Researcher: The target is an archaeal protein containing a response regulatory domain, and the site is mostly helical, with some loop and strand. The binder is a nanobody, numbered sequentially rather than by an antibody scheme.

Target, possibly one domain of the protein: MAKHHLSYVKMQPNNKKEHINVLFVDDDIDFLKSAKQCLKLHGDYDIESAFSVDEALEKMKKKETDVIVCDIEMPMKNGFEFLKSLRENKNNIPFIVFTVTEDKQKALRAFTLGANGFVGKAGDPETVFATLQRCIDKSVNSIEEYNHNNR

Starting nanobody: EVQLQASGGGFVQPGGSLRLSCAASGYTLSNYNVGWFRQAPGKEREFVSAIPSWSPSYTYYADSVKGRFTISRDNSKNTVYLQMNSLRAEDTATYYCAPILHGSLDNLAERVKYWGQGTQVTVSS

Co-folded model of the target and the binder:
Amino acid sequence: MAKHHLSYVKMQPNNKKEHINVLFVDDDIDFLKSAKQCLKLHGDYDIESAFSVDEALEKMKKKETDVIVCDIEMPMKNGFEFLKSLRENKNNIPFIVFTVTEDKQKALRAFTLGANGFVGKAGDPETVFATLQRCIDKSVNSIEEYNHNNR
Amino acid sequence: EVQLQASGGGFVQPGGSLRLSCAASGYTLSNYNVGWFRQAPGKEREFVSAIPSWSPSYTYYADSVKGRFTISRDNSKNTVYLQMNSLRAEDTATYYCAPILHGSLDNLAERVKYWGQGTQVTVSS
């Protein structure tokens, strides 16, 4: 009986991962609490939080993470340094920068370092988190699609 | 396999214009960061331009083409374009488009598995 490799045949284009494990990294605890609540209203997400890059790395060892949503400006190691280290170690986990200001230079730097998305925190919360949801879903789905077709 | 196909090349005089197209079959290009690259005979493949999946406003250009080339995306046609204006002889090359999935722009050639045939642009009087 030939197995055509395909516990994931249903993961062809237009398939979506329905339960996404998000790691939300930000040094602002009150913001993290609010952001988790808002994001849960926009989709079926399992959300872990981390205050720092070091805590994020520890949580990634203990639980599967499908996408990282990370602030740039954090003490000790900033989000760009986190992203750069992940990519230097060939870790291709979807990484979305979520930051106070949509600065074009920061967005270009995030992109050149290998980010999968860049979302500003400022503005109407409904719009911000709908944009974040879309970025999460797109980045997870495109990686799943690529991995399926290149196995 | 993700297969992006470049088209629209041709022969043009210096100062002329061409528009290249990058299309994919079986994939939604709006989910991918897309880059244009070129290779002239005897030279290494070099980065030309890129457009992130999230914003048409955050486009990248190599210094050699900035101000003359414009990358854009039309999601309704599932196509990425490279509008090339004010063409010069040194723009003569085979042009390729490819997905940018991860890694820095410095290492893109190592991470692209499928370059495709490319499309020839020849700028000559």

Modeller: Every structure and outcome here is computed, not measured, with each effect judged by comparing predicted interfaces.

Researcher: Take L101I/D106E, in CDR3. The binder's Leu101 rests against target Tyr146, while its Asp106 has no steady partner. Good or bad news for binding?

Modeller: Good news: predicted binding rises, and this becomes the current lead. Ile101 keeps Tyr146 and adds target Ile143, while Glu106 grazes target Thr112. Binder Tyr60 stops packing against target Leu108. Isoleucine's branching may fit that hydrophobic patch better, though neither edit is tested alone.

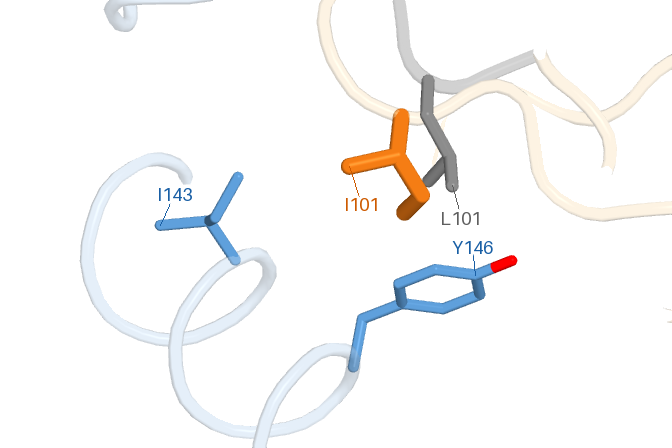
L101I beside target Ile143 and Tyr146, with the old side chain gray, the new one orange and target residues blue. Only one of the repeated predictions is pictured each time, with dashes for its possible hydrogen bonds; some don't hold up in repeat predictions, and the text doesn't count them.

Researcher: Suppose the current lead acquires S30I/N31S/S57G. In CDR1, Ser30's backbone hydrogen-bonds to target Lys138, which Asn31 also touches. In CDR2, Ser57 brushes target Lys104. Which way would binding move?

Modeller: Sharply downward in the prediction, with no reliable placement on the target. Changing both neighbours of Lys138 may unsettle CDR1, or glycine may loosen CDR2.

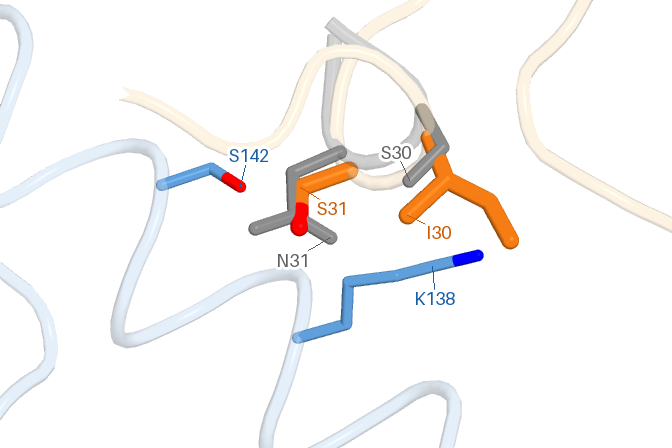
N31S and S30I near target Lys138 and Ser142.

Researcher: What would you expect from Y27R/Y114S? CDR1's Tyr27 lies against target Glu145. CDR3's Tyr114 contacts target Asn150 and hydrogen-bonds to its backbone.

Modeller: I would expect much weaker binding, and the pose becomes uncertain. Arginine near glutamate sounds attractive, but losing two aromatic rings along this helix may cost more than any charge pairing returns.

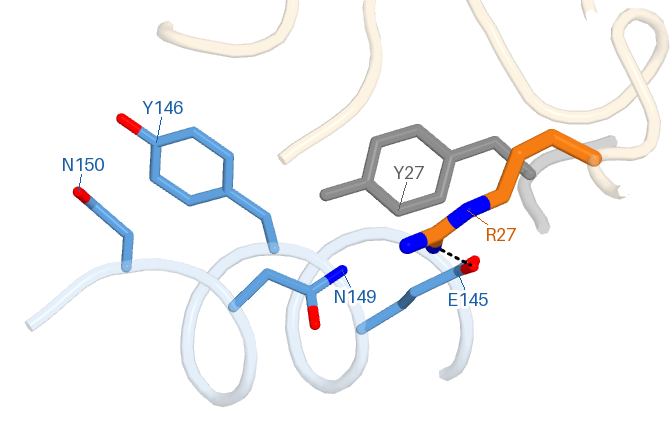
Y27R with target Glu145, Tyr146, Asn149 and Asn150.

Researcher: CDR2's Trp54 covers target Phe111, Asn116, Gly117 and Phe118. Can the W54S variant out-bind the current lead?

Modeller: No, it is predicted to fall far short, and no convincing complex emerges. Tryptophan's broad ring spans helix, loop and strand here, and serine is probably too small and polar to replace it.

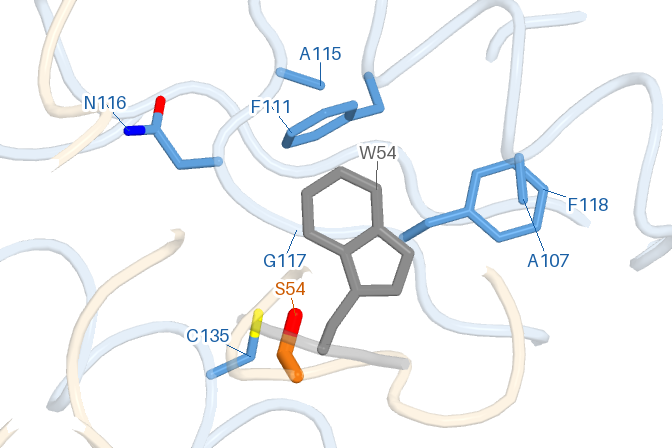
W54S with target Phe111, Asn116, Gly117 and Phe118.

Researcher: CDR3's His102 sits against Asn92 in a target loop. Tighter or looser after H102L?

Modeller: Much looser, as modelled, with no dependable pose. Histidine offers a flat ring that can hydrogen-bond with an asparagine. Leucine has neither that shape nor that polarity, which may explain the loss.

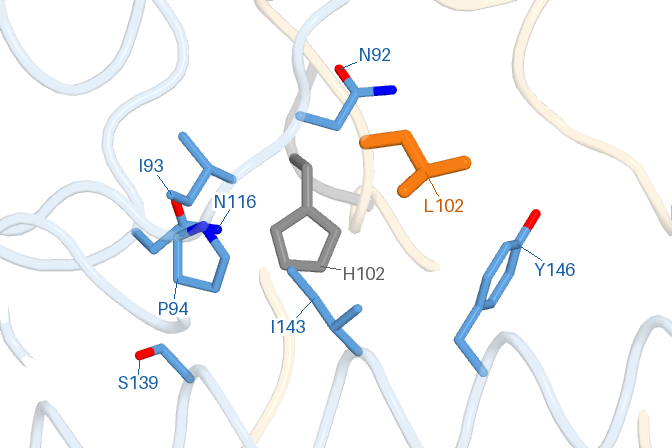
H102L among target Asn92, Asn116, Ile143 and Tyr146.

Researcher: CDR3's Leu105 nestles against target Phe111 and Thr112, with a backbone-to-backbone hydrogen bond to the latter. Is L105R good or bad news?

Modeller: Bad news: predicted binding suffers greatly, and the nanobody's position becomes unclear. Arginine probably puts a charge where the target's phenyl ring favors a nonpolar neighbour.

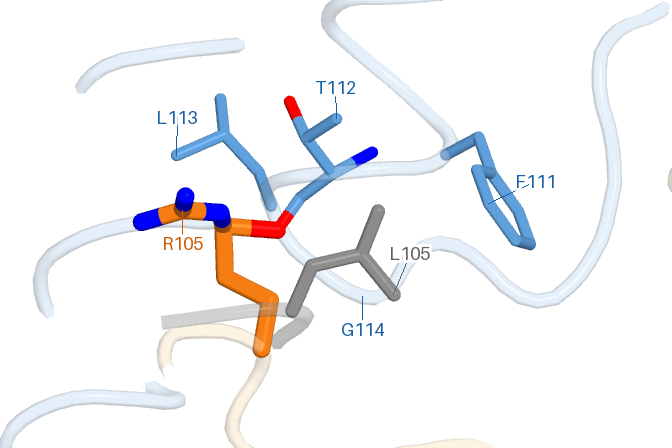
L105R beside target Phe111, Thr112, Leu113 and Gly114.

Researcher: Imagine S30N/L105W, changing the binder serine whose backbone bonds to target Lys138 and that same leucine on target Phe111 and Thr112. Where does binding go?

Modeller: Far downward, the prediction says, without a trustworthy pose. Tryptophan is hydrophobic but bulky, so position 105 may need leucine's size as well as its chemistry. The Ser30 edit could also contribute.

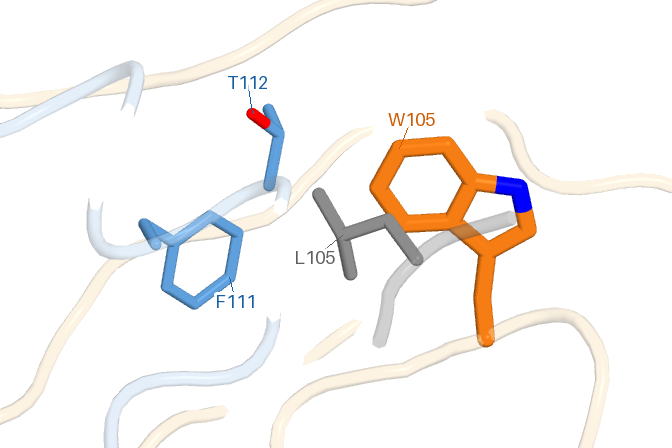
L105W next to target Phe111 and Thr112.

Researcher: What should G103L/R111D do? Both are in CDR3. Gly103 skims target Arg87, Asn92 and Gly114, and binder Arg111 hydrogen-bonds to Arg87's backbone.

Modeller: It is expected to weaken binding severely, and no bound arrangement is credible. Leucine may crowd a spot where glycine fits, though I cannot separate that from the charge reversal.

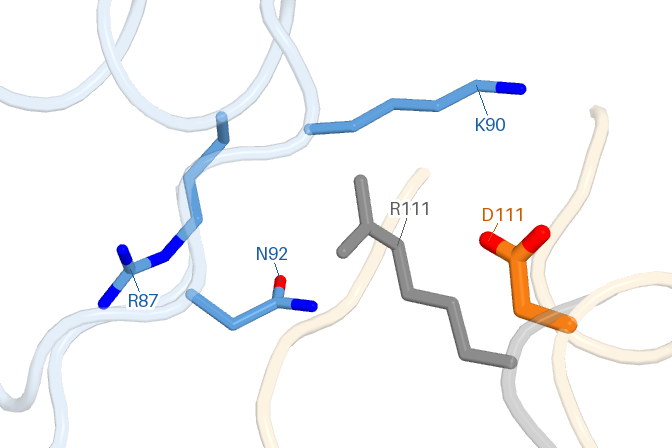
R111D, overlaid on the earlier design's pose, near target Arg87, Lys90 and Asn92.

Researcher: Can N31D/P52R/Y114F beat the current lead? Binder Asn31 touches target Lys138, CDR2's Pro52 meets target Phe111, and binder Tyr114 packs and hydrogen-bonds at target Asn150.

Modeller: No, its computed binding is far poorer, with the pose unresolved. Arginine replaces a compact, rigid ring beside Phe111, and phenylalanine lacks tyrosine's hydroxyl. Either might outweigh any attraction between aspartate and Lys138.

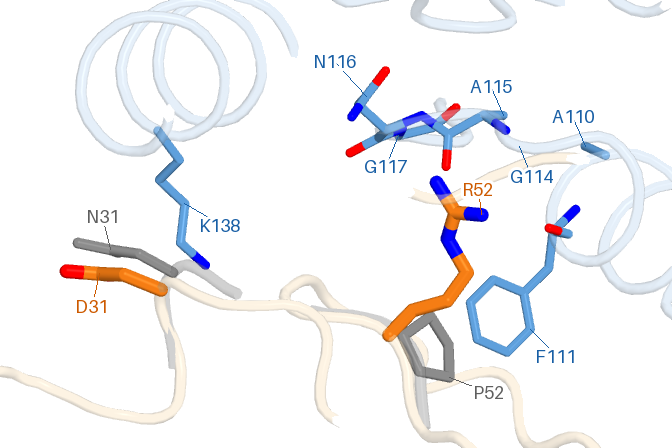
P52R and N31D, overlaid on the earlier design's pose, with target Phe111 and Lys138.

Researcher: Tighter or looser after Y32R/I51L/S104T? CDR1's Tyr32 leans on target Ser142 and hydrogen-bonds to target Glu145. CDR2's Ile51 just reaches target Phe111, and CDR3's Ser104 contacts target Leu113.

Modeller: Far looser by prediction, and the docking is doubtful. Flexible arginine may not reproduce tyrosine's combination of packing and a well-placed hydroxyl, but all three loops change together, so the cause stays open.

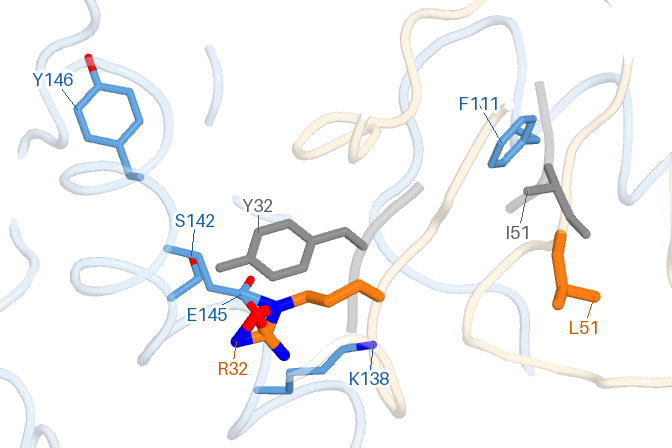
Y32R and I51L with target Phe111, Ser142 and Glu145.

Researcher: Is P56D/A109V/R111Y good or bad news? CDR2's Pro56 and CDR3's Ala109 make no lasting target contact, while binder Arg111 bonds to the backbone of target Arg87.

Modeller: Good news: modelled binding rises, making this the current lead. Tyr111 trades that hydrogen bond for packing against target Asn92, while Asp56 and Val109 still lack steady partners. Removing a positive charge near target Arg87 and Lys90 might help, but the variant containing R111D also removes it and fares badly. No single edit can take the credit.

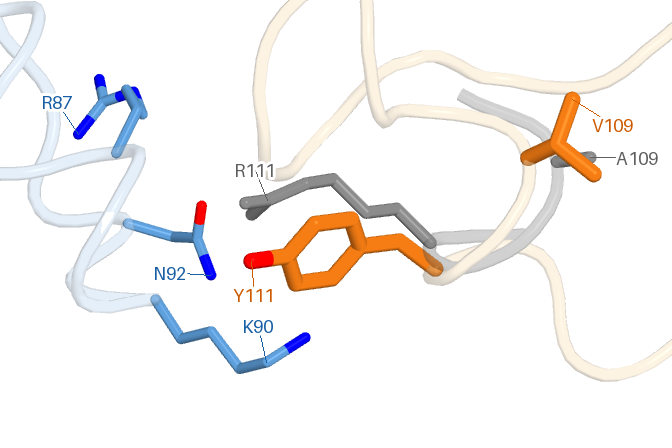
R111Y and A109V, with target Arg87, Lys90 and Asn92.

Researcher: If the current lead takes on N31H/W54R, which way does binding move? Binder Asn31 touches target Lys138, and binder Trp54 now spans target Ala107, Phe111, Asn116, Gly117 and Phe118.

Modeller: Steeply downward in the prediction, leaving no pose to rely on. Arginine is long, but charged and not aromatic. Alongside W54S, this suggests the patch needs a broad ring, although His31 may share the blame.

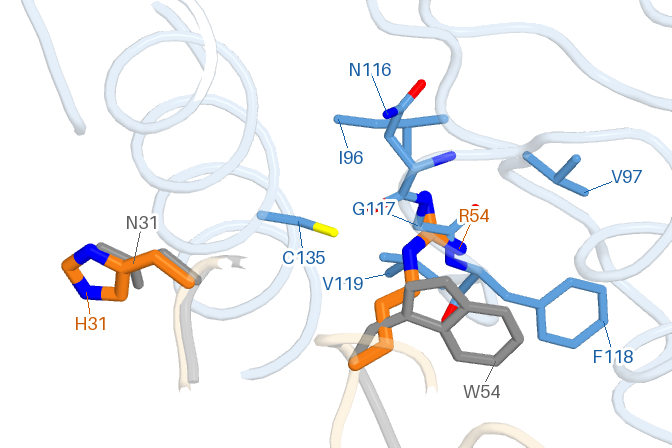
W54R and N31H, overlaid on the earlier design's pose, with target Asn116, Gly117 and Phe118.

Researcher: The binder's own Leu108, in CDR3, has no stable contact with the target. What do you expect L108A to do, if anything?

Modeller: Strengthen binding, according to the prediction, so it joins the current lead. Ala108 has no stable partner either, so contacts do not explain the gain. An indirect effect on the loop's shape is possible.

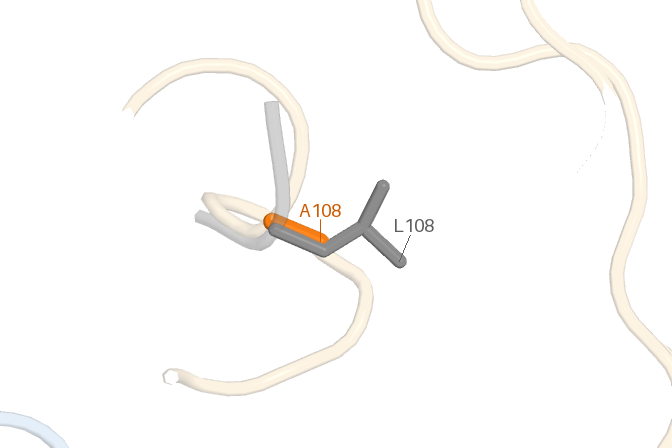
L108A, with no target residue close enough to draw.

Researcher: Binder Gly103 now hydrogen-bonds through its backbone to target Asn92. Can G103A out-bind the current lead?

Modeller: No, it is a predicted tie, and glycine stays. Ala103 loses that bond and only brushes target Arg87 and Gly114. Elsewhere, binder Val2 gains contact with target Asn149, binder Ile101 with target Ile143, and the backbone of binder His102 bonds to Arg87. Those gains may offset the loss.

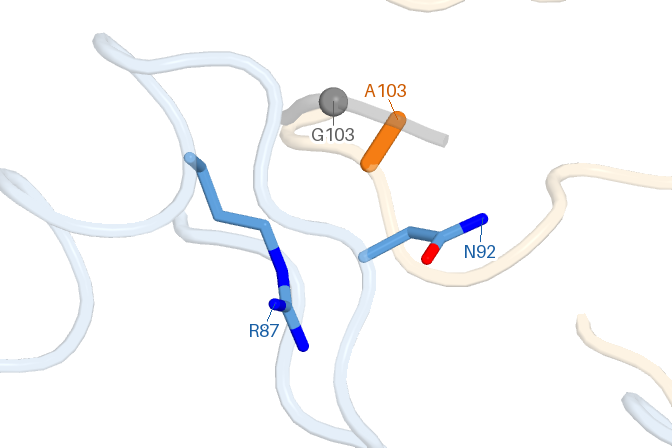
G103A near target Arg87 and Asn92.

Researcher: Tighter or looser with N31I/G103E? Binder Asn31 lies against target Lys138, and binder Gly103 has its backbone bond to target Asn92.

Modeller: Much looser, as computed. Ile31 keeps Lys138 and adds target Ser142, while Glu103 loses the bond and merely grazes target Arg87 and Gly114. Alanine loses that bond too without an overall penalty, so glutamate's size or charge, or a hydrophobic residue among the polar neighbours of position 31, seems a likelier cause.

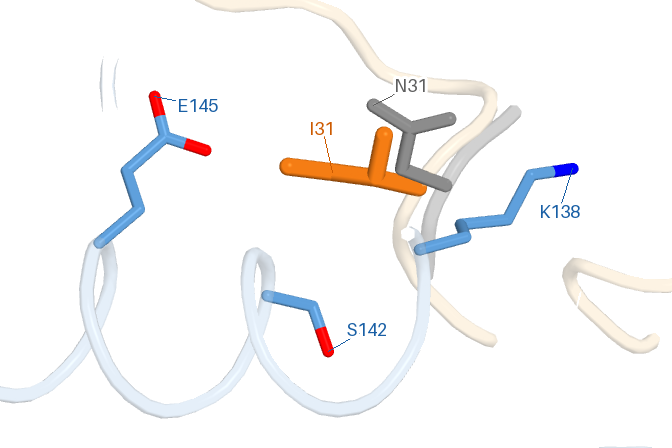
N31I beside target Lys138, Ser142 and Glu145.

Researcher: In the current lead, binder Tyr111 only skims target Arg87 and Lys90. Is Y111N good or bad news?

Modeller: Neutral news: predicted binding is about the same, so tyrosine stays. Asn111 makes no consistent target contact, which suggests the ring contributes little here.

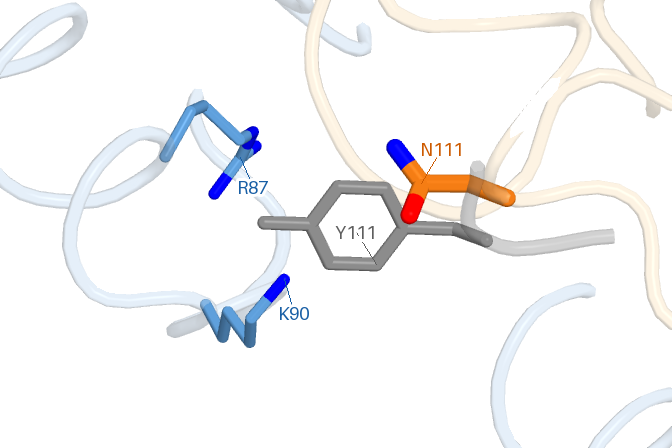
Y111N near target Arg87 and Lys90.

Researcher: Which design comes out best overall?

Modeller: The one carrying P56D/L101I/D106E/L108A/A109V/R111Y. Its predicted binding is far better than the starting nanobody's, and its interface is modelled with confidence.

Its sequence: EVQLQASGGGFVQPGGSLRLSCAASGYTLSNYNVGWFRQAPGKEREFVSAIPSWSDSYTYYADSVKGRFTISRDNSKNTVYLQMNSLRAEDTATYYCAPIIHGSLENAVEYVKYWGQGTQVTVSS

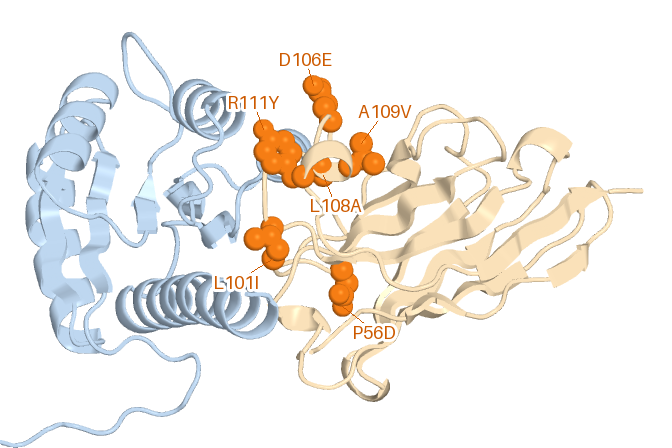
The whole final complex, target pale blue and binder pale orange, with side chains that differ from the start as orange spheres.

Researcher: So what does this target want from a binder?

Modeller: The predictions favor a largely hydrophobic surround for target Phe111, formed by binder Asn33, Ala50, Pro52, Trp54, Tyr60 and Leu105. Single edits make the clearest case for a broad aromatic at 54 and a medium-sized nonpolar side chain at 105, along with a polar ring at 102, where histidine hydrogen-bonds to target Asn92.

Along the helix from target Lys138 to Asn149, the favored design places tyrosines at binder positions 27 and 32, small polar residues at 30 and 31, and isoleucine at 101 against target Tyr146. Those preferences are less certain because they come from combined edits. Binder position 103 accepts glycine or alanine, while both variants with something larger there fare badly.

The predictions argue against shrinking Trp54, placing arginine beside target Phe111, or swapping His102 for an aliphatic residue. They favor keeping that core intact, with conservative changes such as L101I at the interface and freer ones at binder positions 56, 106, 108, 109 and 111, which end up touching the target little or not at all.